The binder covers a largely helical face of an acyl carrier protein from Bacteroides, along with an adjoining loop. This surface mixes hydrophobic side chains with polar and charged ones. The binder is a nanobody, and every structure and outcome here is a computational prediction rather than a measurement.

The target sequence: MKEEKLLKLFGEIFTEVPTNEIVLDAEFKEWEQYSSLTMMILIDKISTEFDVKLKILPLVKAETIGDILELIKG

The starting nanobody: QVQLVETGGGLVQAGGSLRLSCVASGGIDSIIAMGWFRQAPGKERDFVAGIVVIVGYTYYQDSVKGRFTISRDNAKNTVYLQMNSLKPEDTAVYYCKALALSLDEEGLIINVWGRGTLVTVSS

Numbering runs sequentially along each chain, with no antibody scheme. At the start, the binder's CDR1 and CDR2 meet target M40 and L37, its K97 forms a salt bridge with target D44, and its CDR3 makes backbone hydrogen bonds with target L54 and I56. Each mutant is made from the current lead, initially this starting design, and compared with it.

## Changes in CDR1 and CDR3

Is a mutant with I32Y, E106D and G107H expected to keep, gain or lose binding? It is likely to lose binding. Beforehand, binder I32 has no lasting contact, E106 grazes target K55, and G107 hydrogen-bonds to the backbone of target I56. The mutant cannot be placed reliably. Histidine may crowd the backbone pairing, but no single replacement can be blamed.

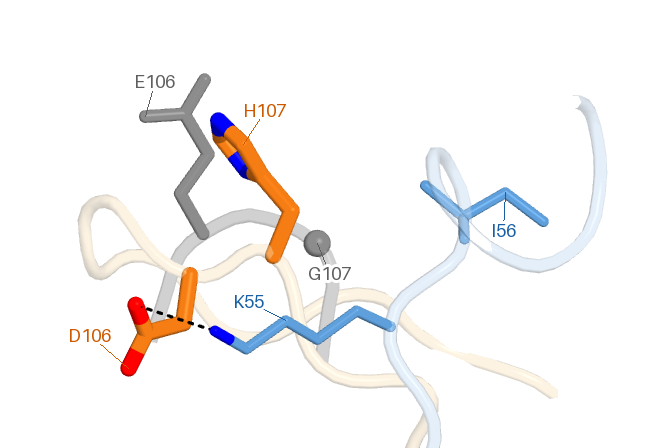
G107H and E106D near target K55 and I56, with old side chains gray, new ones orange and target residues blue. Each close-up shows one of several predicted models, with close polar atoms joined by dashes; the text follows the consensus of the predictions, so the two can differ.

## A ring at 109

Does I109F bring stronger binding than the current lead's? Yes, much stronger binding is predicted. In CDR3, isoleucine lies against target I43, L54, K55 and I56. Phenylalanine gives up K55 and reaches L59, keeping the backbone bond to L54, so its larger ring probably fills this hydrophobic hollow better. Contacts shift elsewhere too: binder Y57 meets target I41, for example, while binder A33 leaves target M40. This mutant becomes the current lead.

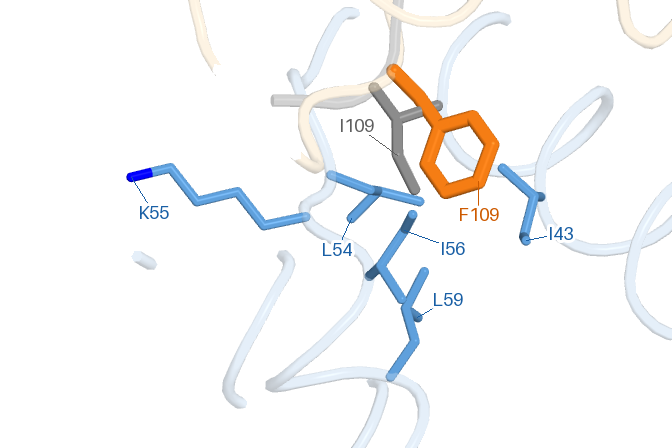
I109F among target I43, L54, K55, I56 and L59.

## Polar residues in CDR1

If the mutant with I28T and A33N were made, would it lose grip? No, its modelled grip tightens. Binder position 28 stays clear of the target either way. At 33, alanine only brushes target D44, whereas asparagine rests against it, and an amide is a plausible neighbor for a carboxylate. Both replacements are carried forward.

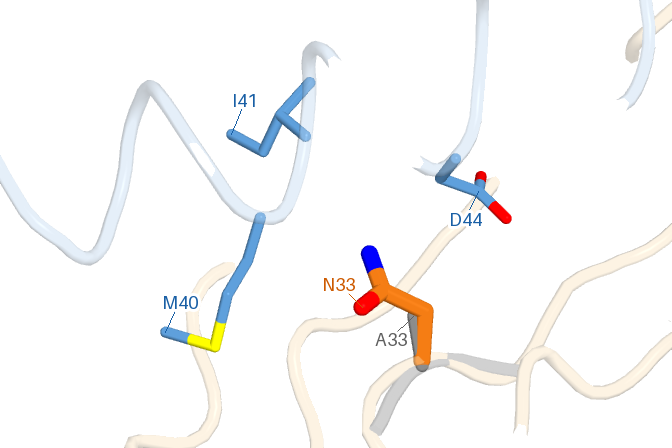
A33N beside target M40, I41 and D44.

## Isoleucine at 109

How does F109I compare with the current lead? It probably underperforms. Isoleucine keeps the backbone bond and picks up target K55, but loses target I43 and L59. A new salt bridge from binder E105 to target K53 does not make up the difference, which suggests that filling the hollow matters more.

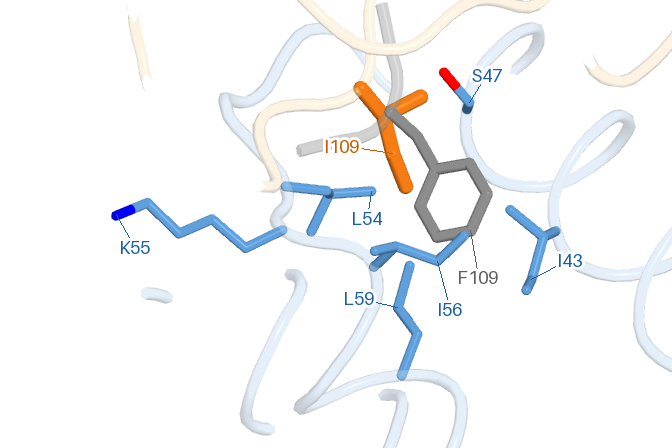
F109I with target I43, S47, L54, K55, I56 and L59.

## Revisiting 33 and 109

Would N33A with F109I make a stronger or a weaker candidate? Much weaker, the prediction suggests. Alanine loses the contact with target D44, and isoleucine again falls short of target L59. The drop exceeds that of F109I alone, so binder N33 appears to contribute in its own right.

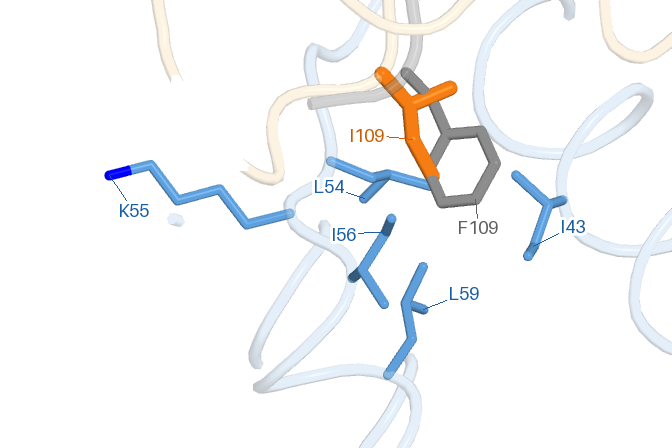
F109I against target I43, L54, K55, I56 and L59.

## Smaller side chains

Does a mutant with I32V, L99N and F109V retain less affinity? Yes, far less is predicted, and no dependable complex emerges. In the current lead, binder I32 touches target M40, L99 lies over target I43 and D44, and F109 occupies the hollow. Trimming all three plausibly removes too much nonpolar surface.

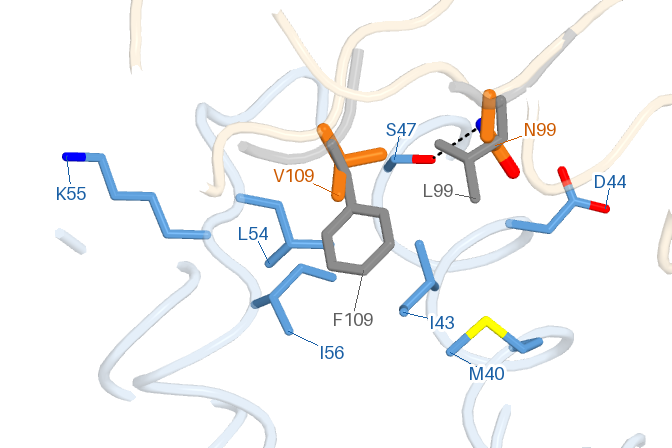
F109V and L99N near target M40, I43, D44 and L54.

## CDR2 and position 108

Should we expect V55F, Y59F and L108T to keep, gain or lose binding? A gain is likely. In CDR2, V55 hardly reaches target L37, while F55 spreads across target S36, L37 and M40. Binder F59 stays against target I41 and K45 but lacks tyrosine's hydrogen bond to D44, and binder N33 now bonds to that aspartate. In CDR3, T108 keeps target K53 and releases K55.

Binder I54 also gains target M40, and binder N111 bonds to the backbone of target S47. Broader hydrophobic cover is a reasonable explanation, though no replacement is tested alone. All three enter the current lead.

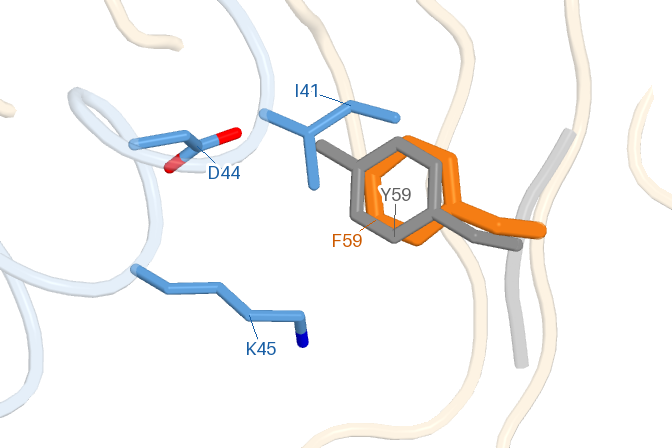
Y59F beside target I41, D44 and K45.

## Tryptophan at 109

Do L101I and F109W strengthen binding? No, predicted binding weakens sharply. Binder position 101 loses its faint touch on target I56. Tryptophan keeps all of phenylalanine's partners and adds target K55. However, hydrogen bonds from binder K97 to target T48 and from N111 to the target's S47 backbone disappear, as does binder W113's contact with T48. The bulkier ring may push its neighbors out of position, although L101I could share the blame.

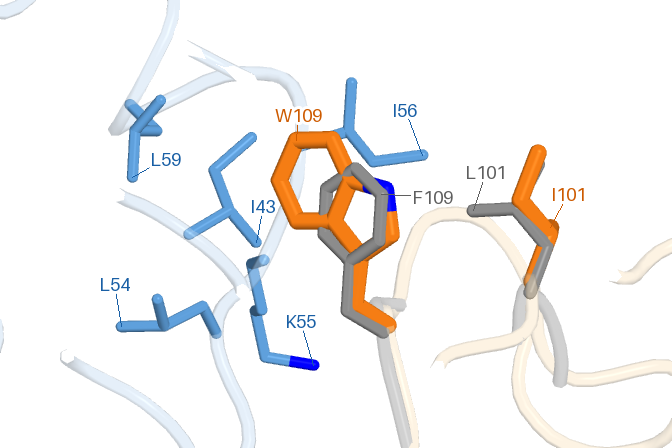
F109W and L101I with target I43, L54, K55, I56 and L59.

## Positions 59, 107 and 109

Would F59I, G107S and F109Q loosen the binder's grip? Yes, the expected grip is far looser, and the model finds no convincing placement. The mutant removes the ring that covers target I41 and K45, adds a side chain where the binder meets target I56, and offers an amide to the hydrophobic hollow. Any of these could be costly.

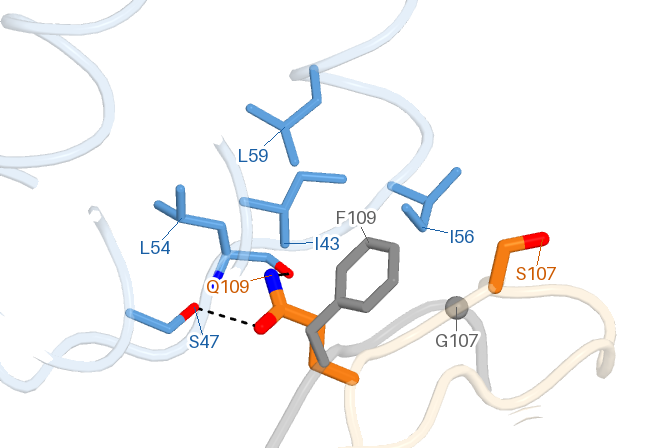
F109Q and G107S near target I43, S47, L54, I56 and L59.

## The hydroxyl at 57

How does Y57F fare against the current lead? It probably matches it. Either ring in this CDR2 position rests on target L37 and I41, so the hydroxyl seems dispensable. The current lead keeps its tyrosine.

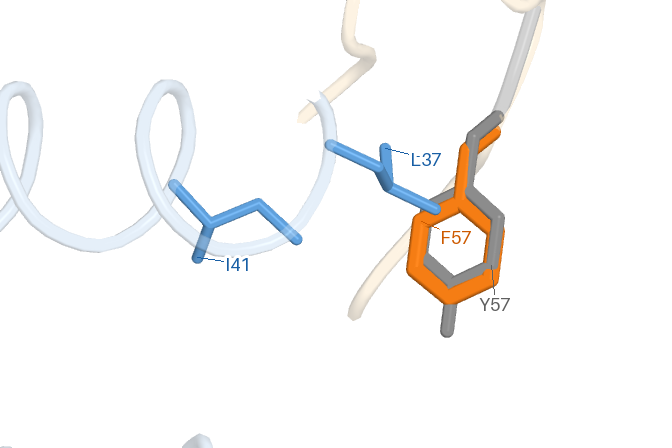
Y57F beside target L37 and I41.

## Positions 105 and 109

Is the mutant with E105I and F109M a stronger or a weaker candidate? Weaker, by prediction. Binder position 105 loses its charge and a marginal contact with target K55. Methionine keeps the backbone bond and target I43, L54 and I56, but misses L59. As with isoleucine, the hollow may be incompletely filled.

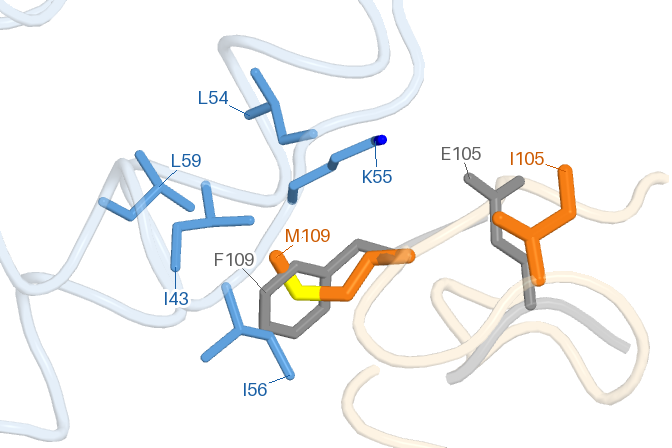
F109M and E105I with target I43, L54, K55, I56 and L59.

## Aspartate at 109

Does F109D retain less affinity than the current lead? Yes, it is computed to retain far less, with no trustworthy bound structure. This replacement comes alone, so the loss belongs to it. A short carboxylate probably pays heavily for shedding water among the leucines and isoleucines that surround phenylalanine.

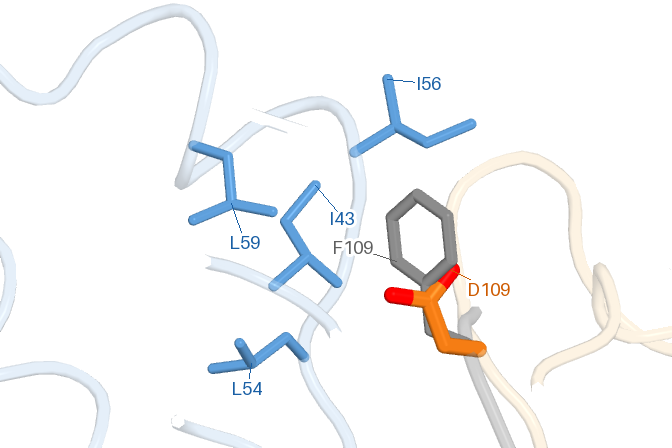
F109D laid onto the earlier design's pose, with target I43, L54, I56 and L59.

## Positions 109 and 110

Will F109R with I110V keep, gain or lose binding? It is likely to lose a great deal, and its placement is uncertain. Binder I110 has no consistent target contact, so suspicion falls on arginine. The hollow seems to suit a positive charge no better than a negative one.

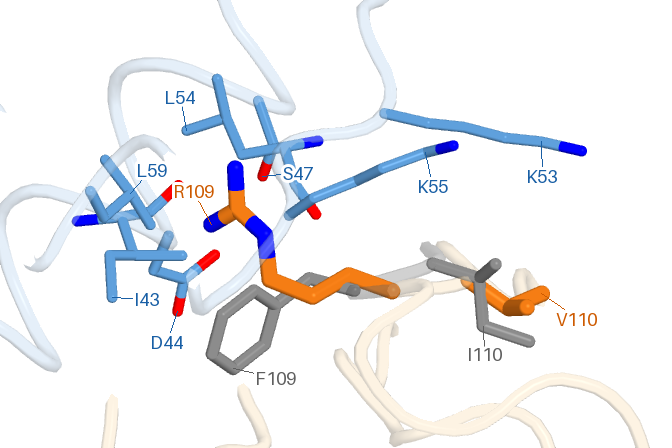
F109R and I110V laid onto the earlier design's pose, near target I43, L54, K55 and L59.

## CDR2 and position 109

Do I54T, F55L and F109Y bring stronger binding? No, modelled binding weakens. Binder T54 loses target M40, and binder L55 keeps only target L37, giving up S36 and M40. Tyrosine reproduces phenylalanine's contacts at 109. The visible loss is therefore in CDR2, though the new hydroxyl may also carry a cost.

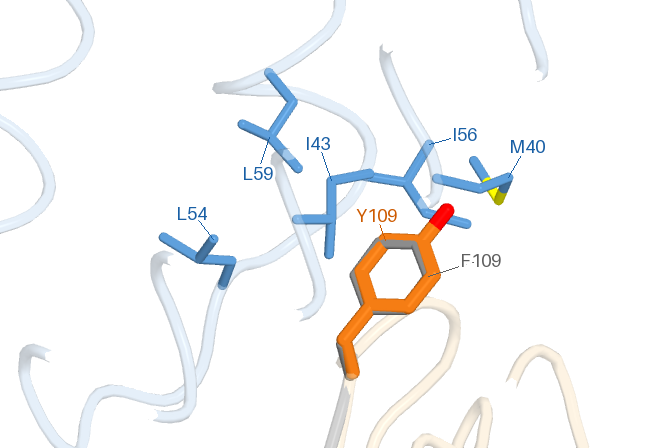
F109Y with target M40, I43, L54, I56 and L59.

## Three neighbors in CDR3

Would G107N, T108I and F109Y cost the binder grip? Yes, its grip is predicted to loosen. Binder N107 keeps the backbone bond to target I56 and adds packing there, so glycine is not essential for that bond. Binder I108 trades target K53 for K55, and Y109 again preserves the ring's contacts. Binder N111 loses its bond to the target's S47 backbone, but the contacts do not clearly identify a cause.

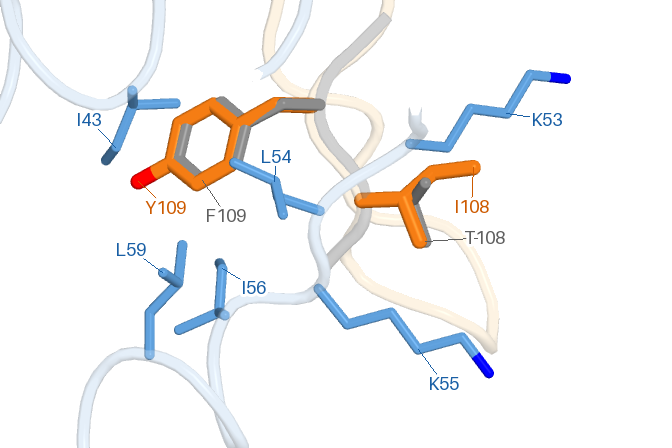
F109Y and T108I near target I43, K53, L54, K55, I56 and L59.

## Positions 107, 109 and 111

How do G107S, F109G and N111F compare with the current lead? The mutant probably underperforms by a wide margin, and it has no well-defined binding position. Glycine offers nothing to fill the hollow, and phenylalanine cannot reproduce binder N111's hydrogen bonds to target S47. Serine's effect beside target I56 cannot be separated from these.

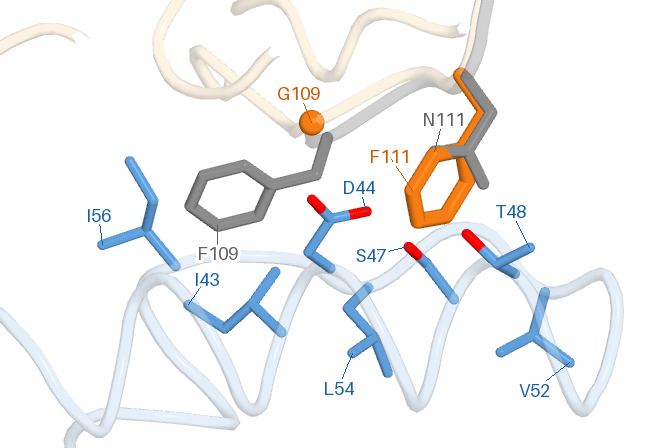
F109G and N111F laid onto the earlier design's pose, near target I43, S47, T48, L54 and I56.

## Positions 99, 101 and 109

Would L99Y, L101V and F109M give a stronger or a weaker candidate? Far weaker, according to the model, which cannot settle on a complex. Binder L101 only skims target I56, and methionine at 109 allows a defined complex in an earlier mutant. That points tentatively to tyrosine crowding the place where binder L99 meets target I43 and D44.

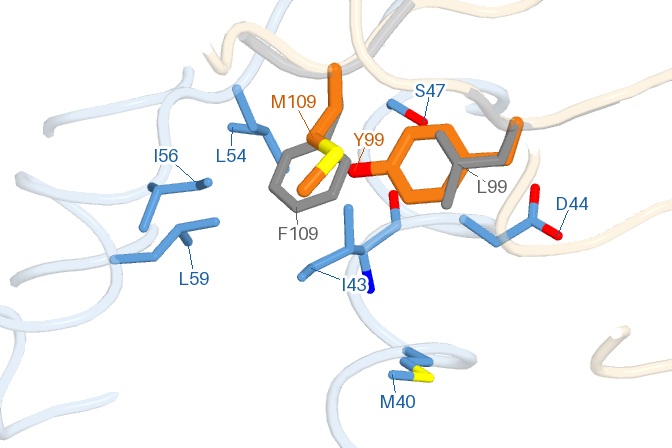
F109M and L99Y laid onto the earlier design's pose, near target M40, I43, D44 and L59.

## What the target wants

The best design carries I28T, A33N, V55F, Y59F, L108T and I109F. It has a confidently modelled interface and is predicted to bind far better than the start.

Its sequence: QVQLVETGGGLVQAGGSLRLSCVASGGTDSIINMGWFRQAPGKERDFVAGIVVIFGYTFYQDSVKGRFTISRDNAKNTVYLQMNSLKPEDTAVYYCKALALSLDEEGTFINVWGRGTLVTVSS

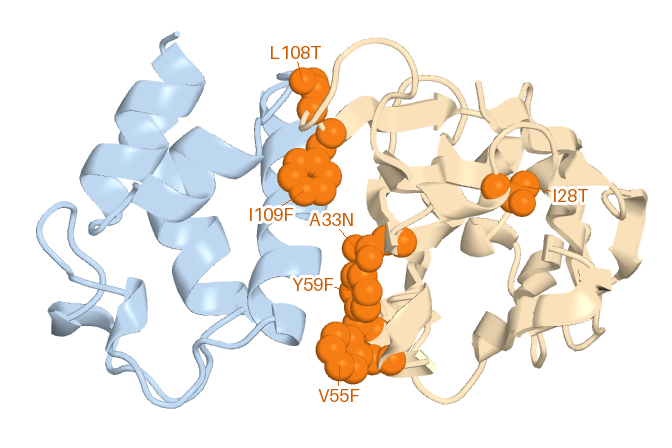
The whole final complex, with the target pale blue, the binder pale orange and side chains that differ from the start as orange spheres.

The predictions favor phenylalanine at binder 109, set among target I43, L54, I56 and L59, with the backbones of 107 and 109 bonded to target I56 and L54. They also favor hydrophobic cover over target L37, M40 and I41, supplied by binder I32, V52, I54, F55, F59 and either tyrosine or phenylalanine at 57. Between these patches, binder L99 covers target I43, while polar partners meet polar groups: binder N33 and K97 at target D44, K97 at T48, and N111 at S47.

The predictions argue against charge or a smaller side chain at binder 109, and against alanine at 33. Tryptophan or tyrosine at 109, smaller residues at 54 and 55, and changes at 99, 107 or 111 also call for caution, although each is tested only alongside other replacements.